Fitting a minibinder to Mutator protein

This site on Mutator protein posed a problem of mixed chemistry. Aromatic rings lay along its strands, charged side chains stood nearby, and a largely polar loop carried a phenylalanine of its own. A 68-residue helical binder had to cover the greasy surfaces while accommodating their polar neighbours.

The target sequence was: MTEKIKNWVNICVLKNQEILLLNRQHDNFPGWIPPGGKVEFPESFFEAALRELKEETGLTALNLELKGISGFTNSIGNERFVFYDFLCTQFAGELSTSAEGEPKWWNLKDIDKIPMQDEIRKRLPLYFRKGSFESINYWDDNKKCISENKTILFD

The starting binder was: LKKRKYKRTEPISPKELKEILKEFMESGATPSELLDSGYFTDDEQFYLAQAGMGDPEAYIEYLEAKDQ

Here is the predicted structure of the unmutated complex.
């Protein structure tokens, strides 16, 4: 029995009560989403987060804090997706537009109004706690959807 | 779920995306198999894994409404 694992990174950039999100210019994938992407062998997760942030936004992270691990698991399919959720609060450089979309700053007080998928919106507050987190969704292979979430907060 | 021999380099069209998601829902394929199908760029795989797999039926409904 061989488990399939896919590894990704997310980078939440925070400055002055604002977060940096990408606007997907393709209507197929609507809404604003944090920078992030696939971890590519043989880079570390830290290296992947630095690379993805630079490629998608033009910014160079001066710090990265691993805030949590999220994703989902599917016991029937012997598979999981793992996201390494980084917080960046210090950076250099100028914003640039990539093929992935236009980066834009959003004020956290508007979080309920930002067009984004519920799974992304639910995760955003976890980045801003002092402690770290684990947030795992459980896939129901018969219903073809997420059926349960378990979130653990570490202080 | 039918796989492509060569990985797509162009963004998937709304029509193709809707058709693939409907086929996924009717098949025995897993989320990993969907992402590995060859129909998606790396960035499309990221979005699907991050958000689109939460409720694929709702996503299909979004795509159908967008055609109006």
């Amino acid at each position: 029995m061989t488990e399939k694992i896919k590894n990704w990174v997310n980078i939440c950039v925070l400055k002055n009560q604002e977060i940096l999100l990408l606007n997907r210019q393709h209507d197929n994938f609507p809404g604003w989403i944090p920078p992030g992407g696939k971890v590519e062998f043989p880079e570390s997760f830290f290296e992947a987060a630095l690379r993805e942030l630079k490629e998608e936004t033009g910014l160079t992270a001066l710090n990265l804090e691993l805030k949590g691990i999220s994703g989902f698991t599917n016991s029937i399919g012997n598979e999981r997706f793992v996201f390494y959720d980084f917080l960046c609060t210090q950076f250099a450089g100028e914003l640039s537009t990539s093929a992935e979309g236009e980066p834009k700053w959003w004020n956290l007080k508007d979080i309920d109004k930002i067009p984004m998928q519920d799974e992304i919106r639910k995760r955003l507050p976890l980045y801003f706690r002092k402690g770290s987190f684990e947030s795992i969704n459980y896939w129901d292979d018969n219903k073809k959807c997420i059926s349960e979430n378990k979130t653990i907060l570490f202080d | 779920l039918k796989k492509r021999k060569y990985k797509r380099t162009e963004p998937i069209s709304p029509k193709e995306l809707k058709e693939i998601l409907k086929e996924f829902m009717e098949s025995g394929a897993t989320p990993s198999e969907l992402l590995d199908s060859g129909y998606f760029t790396d960035d499309e795989q990221f979005y699907l894994a991050q958000a689109g797999m939460g409720d694929p039926e709702a996503y299909i409904e979004y795509l159908e409404a967008k055609d109006q």

All structures and changes in binding were computed, and none was measured. Each variant carried mutations in the best binder so far, called the parent.

In this model, serine in place of Ala29 and arginine in place of Tyr59 appeared to leave the binder no better or worse at binding the target. Position 29 kept its backbone hydrogen bond to target Lys144. The arginine gave up the tyrosine's hydrogen bond to the backbone of target Asn28 and only grazed that loop, suggesting that the bond was dispensable. The starting design remained the parent.

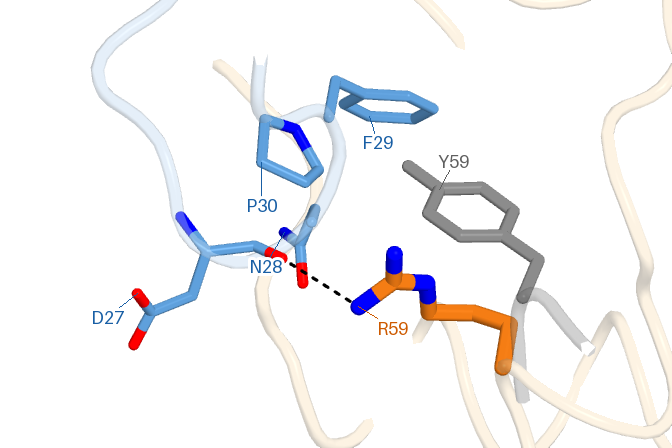
Arginine in place of Tyr59, with the old side chain gray, the new one orange, and target Asp27, Asn28, Phe29 and Pro30 blue. Each close-up shows one of several predicted models, with close polar atoms joined by dashes; the text counts only contacts that most of the models share.

Alanine in place of Tyr47, with leucine in place of Gly52, sent predicted binding up against the parent. Both sat in the third helix. The alanine still touched target Phe29 but surrendered the tyrosine's hydrogen bonds to target Gln117 and the Pro30 backbone. The leucine reached target Phe72 and Trp139, where glycine had made no lasting contact. Covering those rings plausibly outweighed the lost bonds, although neither mutation was tested alone. This variant became the parent.

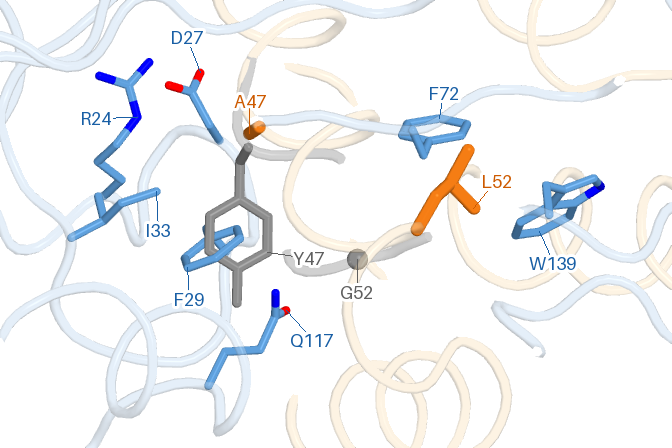
Alanine in place of Tyr47 and leucine in place of Gly52, with target Phe29, Phe72, Gln117 and Trp139.

For the variant with isoleucine in place of Met25 and glycine in place of Tyr59, the computed strength of binding shrank. Isoleucine scarcely reached target Lys144, against which methionine had rested, and glycine lost the tyrosine's hold on target Asn28 and Pro30. Since arginine had been tolerated at position 59, the cost may have come from glycine loosening the fourth helix, or from losing the methionine.

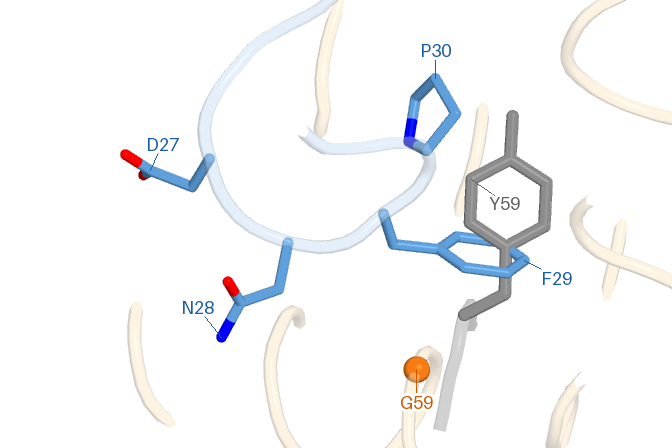
Glycine in place of Tyr59, beside the target loop from Asp27 to Pro30.

Tryptophan in place of both Leu35 and Asp42 appeared, in the model, to leave the binder far worse at binding. In the second helix, the new ring at 35 kept the leucine's contacts with target Trp8 and Phe81 but lost target Lys6. At 42, the salt bridge to target Lys38 disappeared. Either the added bulk or the missing charge could have been responsible.

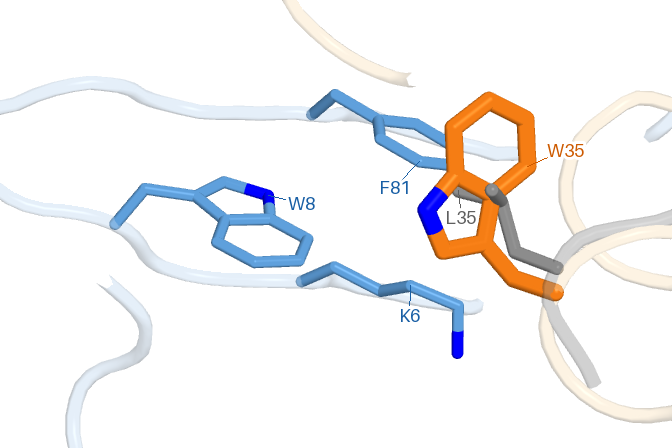
Tryptophan in place of Leu35, with target Lys6, Trp8 and Phe81.

With arginine in place of Leu35 and asparagine in place of Lys66, predicted binding was far down on the parent. The leucine had lain against target Lys6, Trp8 and Phe81, and the lysine had hydrogen-bonded to target Gln25 and Asn28. This variant could not be placed reliably on the target, so its contacts were unknown. A charge on that largely aromatic patch was one possible cause.

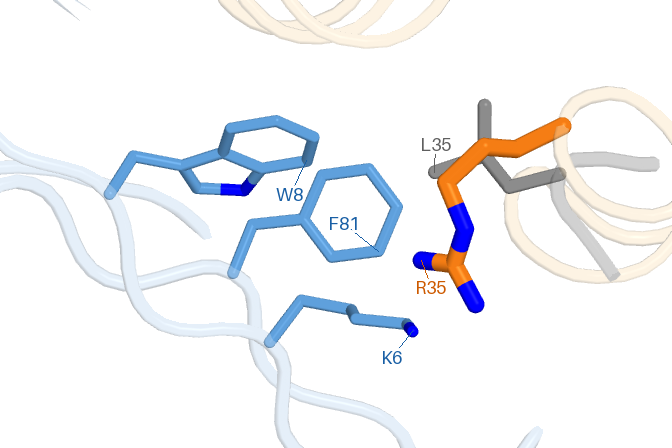
Arginine in place of Leu35, with target Lys6, Trp8 and Phe81.

For the variant with alanine in place of Leu17 and glutamate in place of Gln45, the expected strength of binding grew. Alanine, in the first helix, largely withdrew from target Asn28, while position 45 only brushed target Trp8 before and after. Binder Tyr59 and Tyr62 gained contact with Asn28, but the contacts offered no clear explanation for the improvement. Both mutations were carried forward into the new parent.

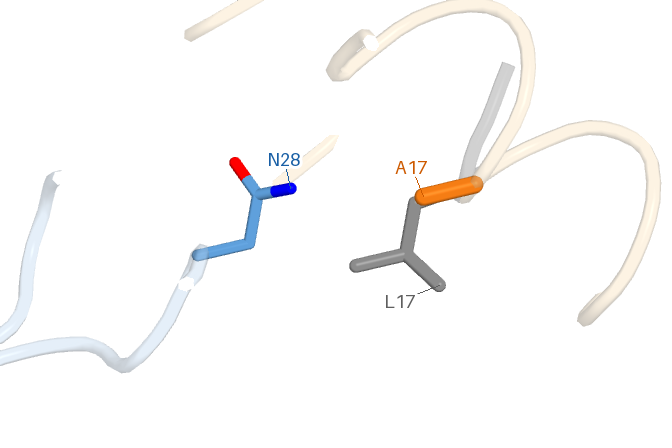
Alanine in place of Leu17, near target Asn28.

In this model, tyrosine in place of Ala47 and glutamate in place of Tyr62 appeared to weaken binding. The restored tyrosine hydrogen-bonded to target Arg24 and reached target Ile33, but the glutamate gave up the packing of Tyr62 against target Asn28, Phe29 and Pro30. Losing that aromatic cover may have cost more than position 47 could repay, if the larger residue there helped at all.

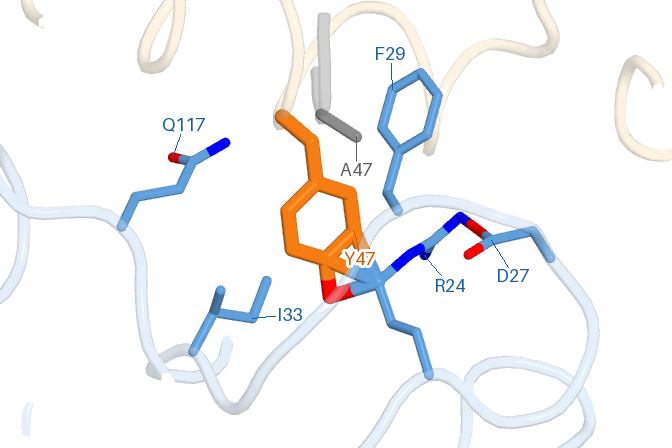
Tyrosine in place of Ala47, among target Arg24, Phe29, Ile33 and Gln117.

Glutamate in place of Asp43, with leucine in place of Ala49, brought computed binding down from the parent. Position 43 escaped the like charges of target Asp27 and Glu56, though it stayed near target Glu100. Where alanine had touched only target Trp8, leucine also met Phe72, Phe81 and Phe83. Meanwhile binder Thr30 and Ser32 lost packing against target Glu79, so the extra bulk may have shifted neighbouring parts of the interface.

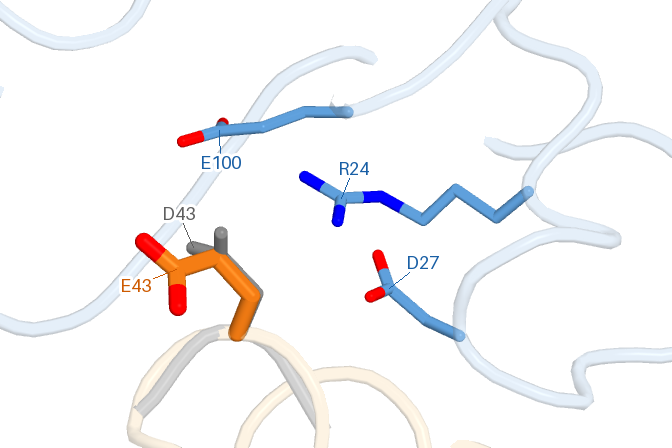
Glutamate in place of Asp43, with target Arg24, Asp27 and Glu100.

For the variant with glutamate in place of Phe24 and aspartate in place of Glu44, predicted binding strength shrank sharply. The phenylalanine had leaned from the first helix onto target Trp139 and Lys144, whereas glutamate found no stable partner. Position 44 traded target Asp27 for contact with Phe29 and a hydrogen bond to His26. The lost aromatic packing seemed the likelier cause.

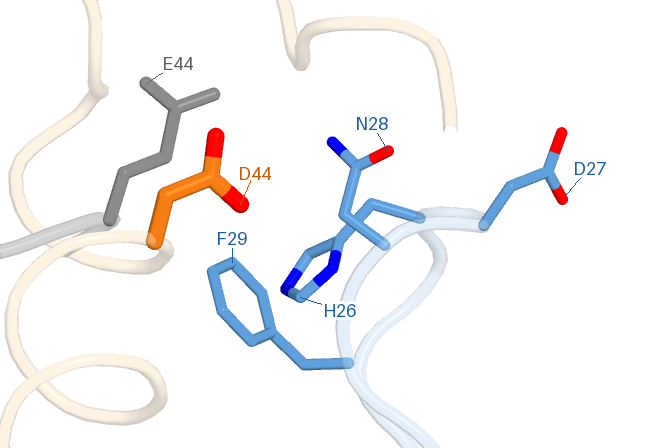
Aspartate in place of Glu44, beside the target loop from His26 to Phe29.

Asparagine in place of Ser32 and tryptophan in place of Phe46 appeared to leave modelled binding about where it was. Asparagine kept the backbone hydrogen bond to target Glu79 and also touched target Lys4. Tryptophan occupied the phenylalanine's pocket among target Trp8, Arg24, Gly36, Gly37 and Phe83, adding hydrogen bonds to target Asn10 and the Val9 backbone. Such bonds may merely have replaced bonds to water, and the parent was retained.

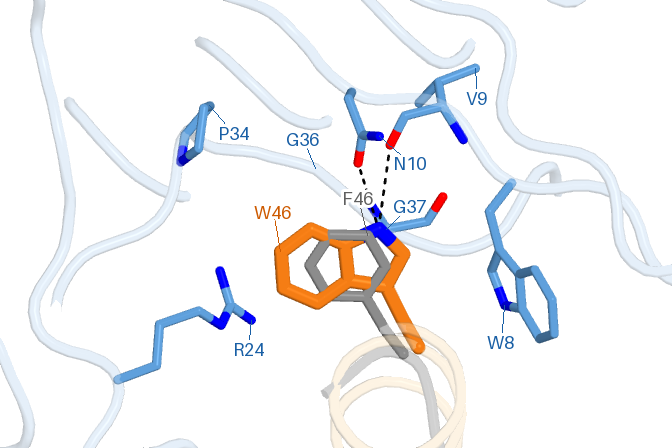
Tryptophan in place of Phe46, among target Trp8, Val9, Asn10, Arg24, Gly36 and Gly37.

With aspartate in place of Glu33 and methionine in place of Gln50, predicted binding was flat against the parent. Position 33 hardly engaged the target in either form. Methionine lost the glutamine's hydrogen bonds to target Asn10 and Arg123, but kept target Phe29, Ile33 and Phe83 and added Ile120. Nonpolar packing apparently could stand in for polar bonding here.

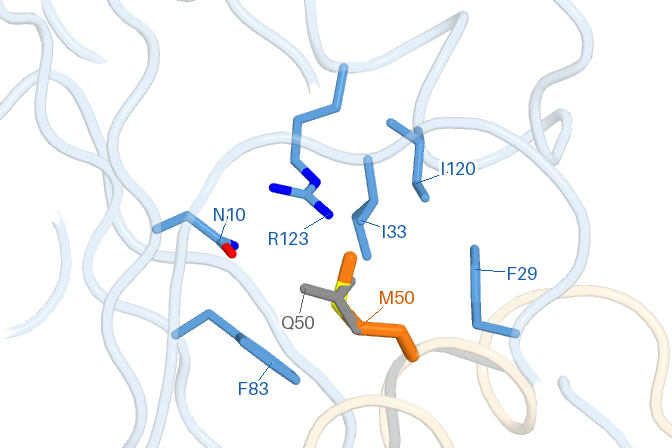
Methionine in place of Gln50, among target Asn10, Phe29, Ile33, Phe83, Ile120 and Arg123.

For the variant with aspartate in place of Ser27 and leucine in place of Ala49, the computed strength of binding fell. Loop position 27 kept its backbone hydrogen bond to target Lys144. Leucine again spread across the target's aromatic cluster, and binder Thr30 and Ser32 again lost packing. The repetition pointed towards crowding at 49, without proving it.

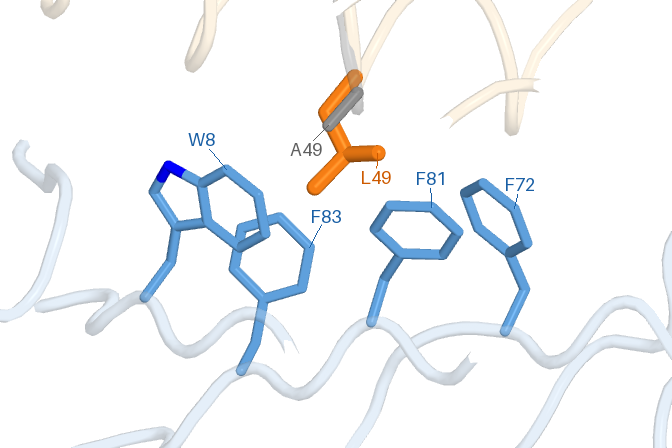
Leucine in place of Ala49, with target Trp8, Phe72, Phe81 and Phe83.

In this model, valine in place of Phe46 and leucine in place of Ala49 appeared to leave the binder worse at binding. Of the phenylalanine's partners, valine kept only target Arg24, while leucine met the same rings as before. Shrinking one side chain thus failed to offset enlarging its neighbour a helical turn away, perhaps because it left a pocket unfilled.

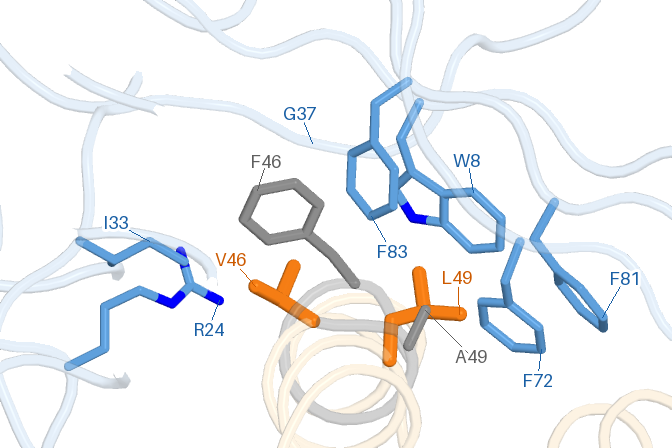
Valine in place of Phe46 and leucine in place of Ala49, with target Trp8, Arg24, Phe72, Phe81 and Phe83.

Methionine in place of Pro31, with glutamate in place of Asp42, sent predicted binding far below the parent's. Methionine retained the proline's contacts with target Phe72, Phe81 and Trp139, and glutamate retained the salt bridge to target Lys38, so these contacts explained little. Binder Thr30 did lose its hydrogen bond to target Glu79, hinting that the rigid proline had positioned the start of the second helix.

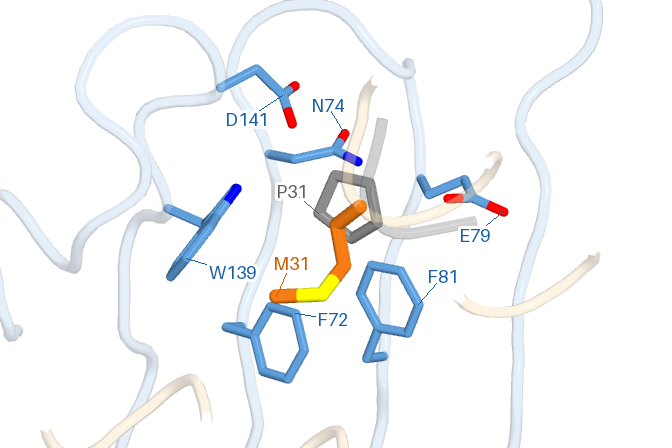
Methionine in place of Pro31, with target Phe72, Glu79, Phe81, Trp139 and Asp141.

For the variant with glutamate in place of Phe24 and arginine in place of Leu63, expected binding strength dropped steeply. Arginine hydrogen-bonded to target Asn28, which leucine had simply touched. Position 24 once more let go of target Trp139 and Lys144. A similar result with a different companion mutation strengthened the case for the phenylalanine.

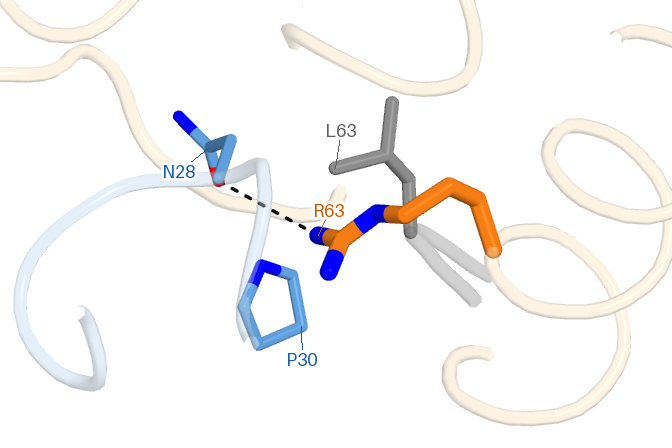
Arginine in place of Leu63, near target Asn28 and Pro30.

Aspartate in place of Met25 and lysine in place of Ala29 appeared, in the model, to leave the binder much worse at binding. Despite its opposite charge, aspartate only skimmed target Lys144. Position 29 kept its backbone bond to that lysine, but binder Ser27 lost its own. The methionine's nonpolar contact may have been missed, or a new positive charge nearby may have been unwelcome.

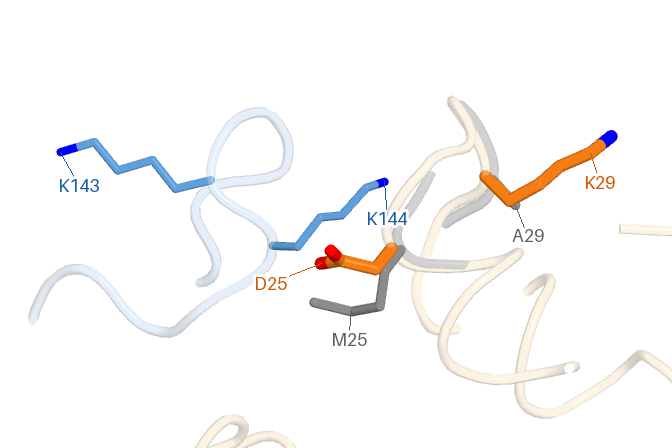
Lysine in place of Ala29 and aspartate in place of Met25, near target Lys143 and Lys144.

With lysine in place of Met25 and valine in place of Leu52, computed binding was down on the parent. Position 25 again lost most of its contact with target Lys144. The shorter valine touched target Phe29 but no longer reached Phe72 or Trp139. Either loss of packing could have explained the decline.

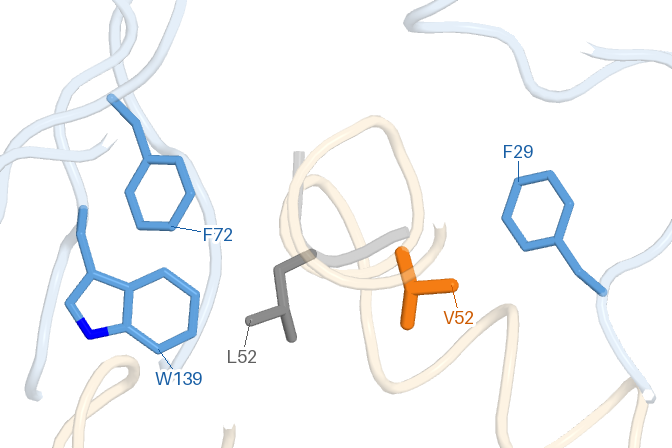
Valine in place of Leu52, with target Phe29, Phe72 and Trp139.

The best design therefore carried alanine in place of Leu17, glutamate in place of Gln45, alanine in place of Tyr47 and leucine in place of Gly52. It was predicted to bind far better than the start, with a confidently modelled interface.

Its sequence was: LKKRKYKRTEPISPKEAKEILKEFMESGATPSELLDSGYFTDDEEFALAQALMGDPEAYIEYLEAKDQ

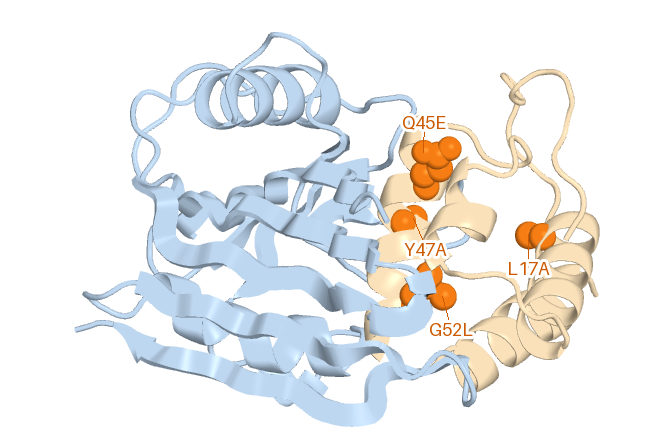
The whole final complex, with the target pale blue, the binder pale orange and the side chains that differ from the start as orange spheres.

Because mutations came in pairs, the lessons for single positions remained inferences. The predictions favored nonpolar cover for the target's aromatic surface: on the binder, a ring at 24, proline at 31, leucines at 35 and 52, and a large aromatic residue at 46. Around that core they favored binder Met25 against target Lys144, binder Asp42 opposite target Lys38, and binder Tyr62 on the loop around target Phe29. Alanine sufficed at 47, while 50 accepted glutamine or methionine. The changes to avoid were charge at 24, 25, 35 or 62, extra bulk at 35, 42 or 49, shorter side chains at 46 or 52, and glycine at 59. Above all, the predictions favored side chains sized to their place on the target, since added contacts alone did not reliably help.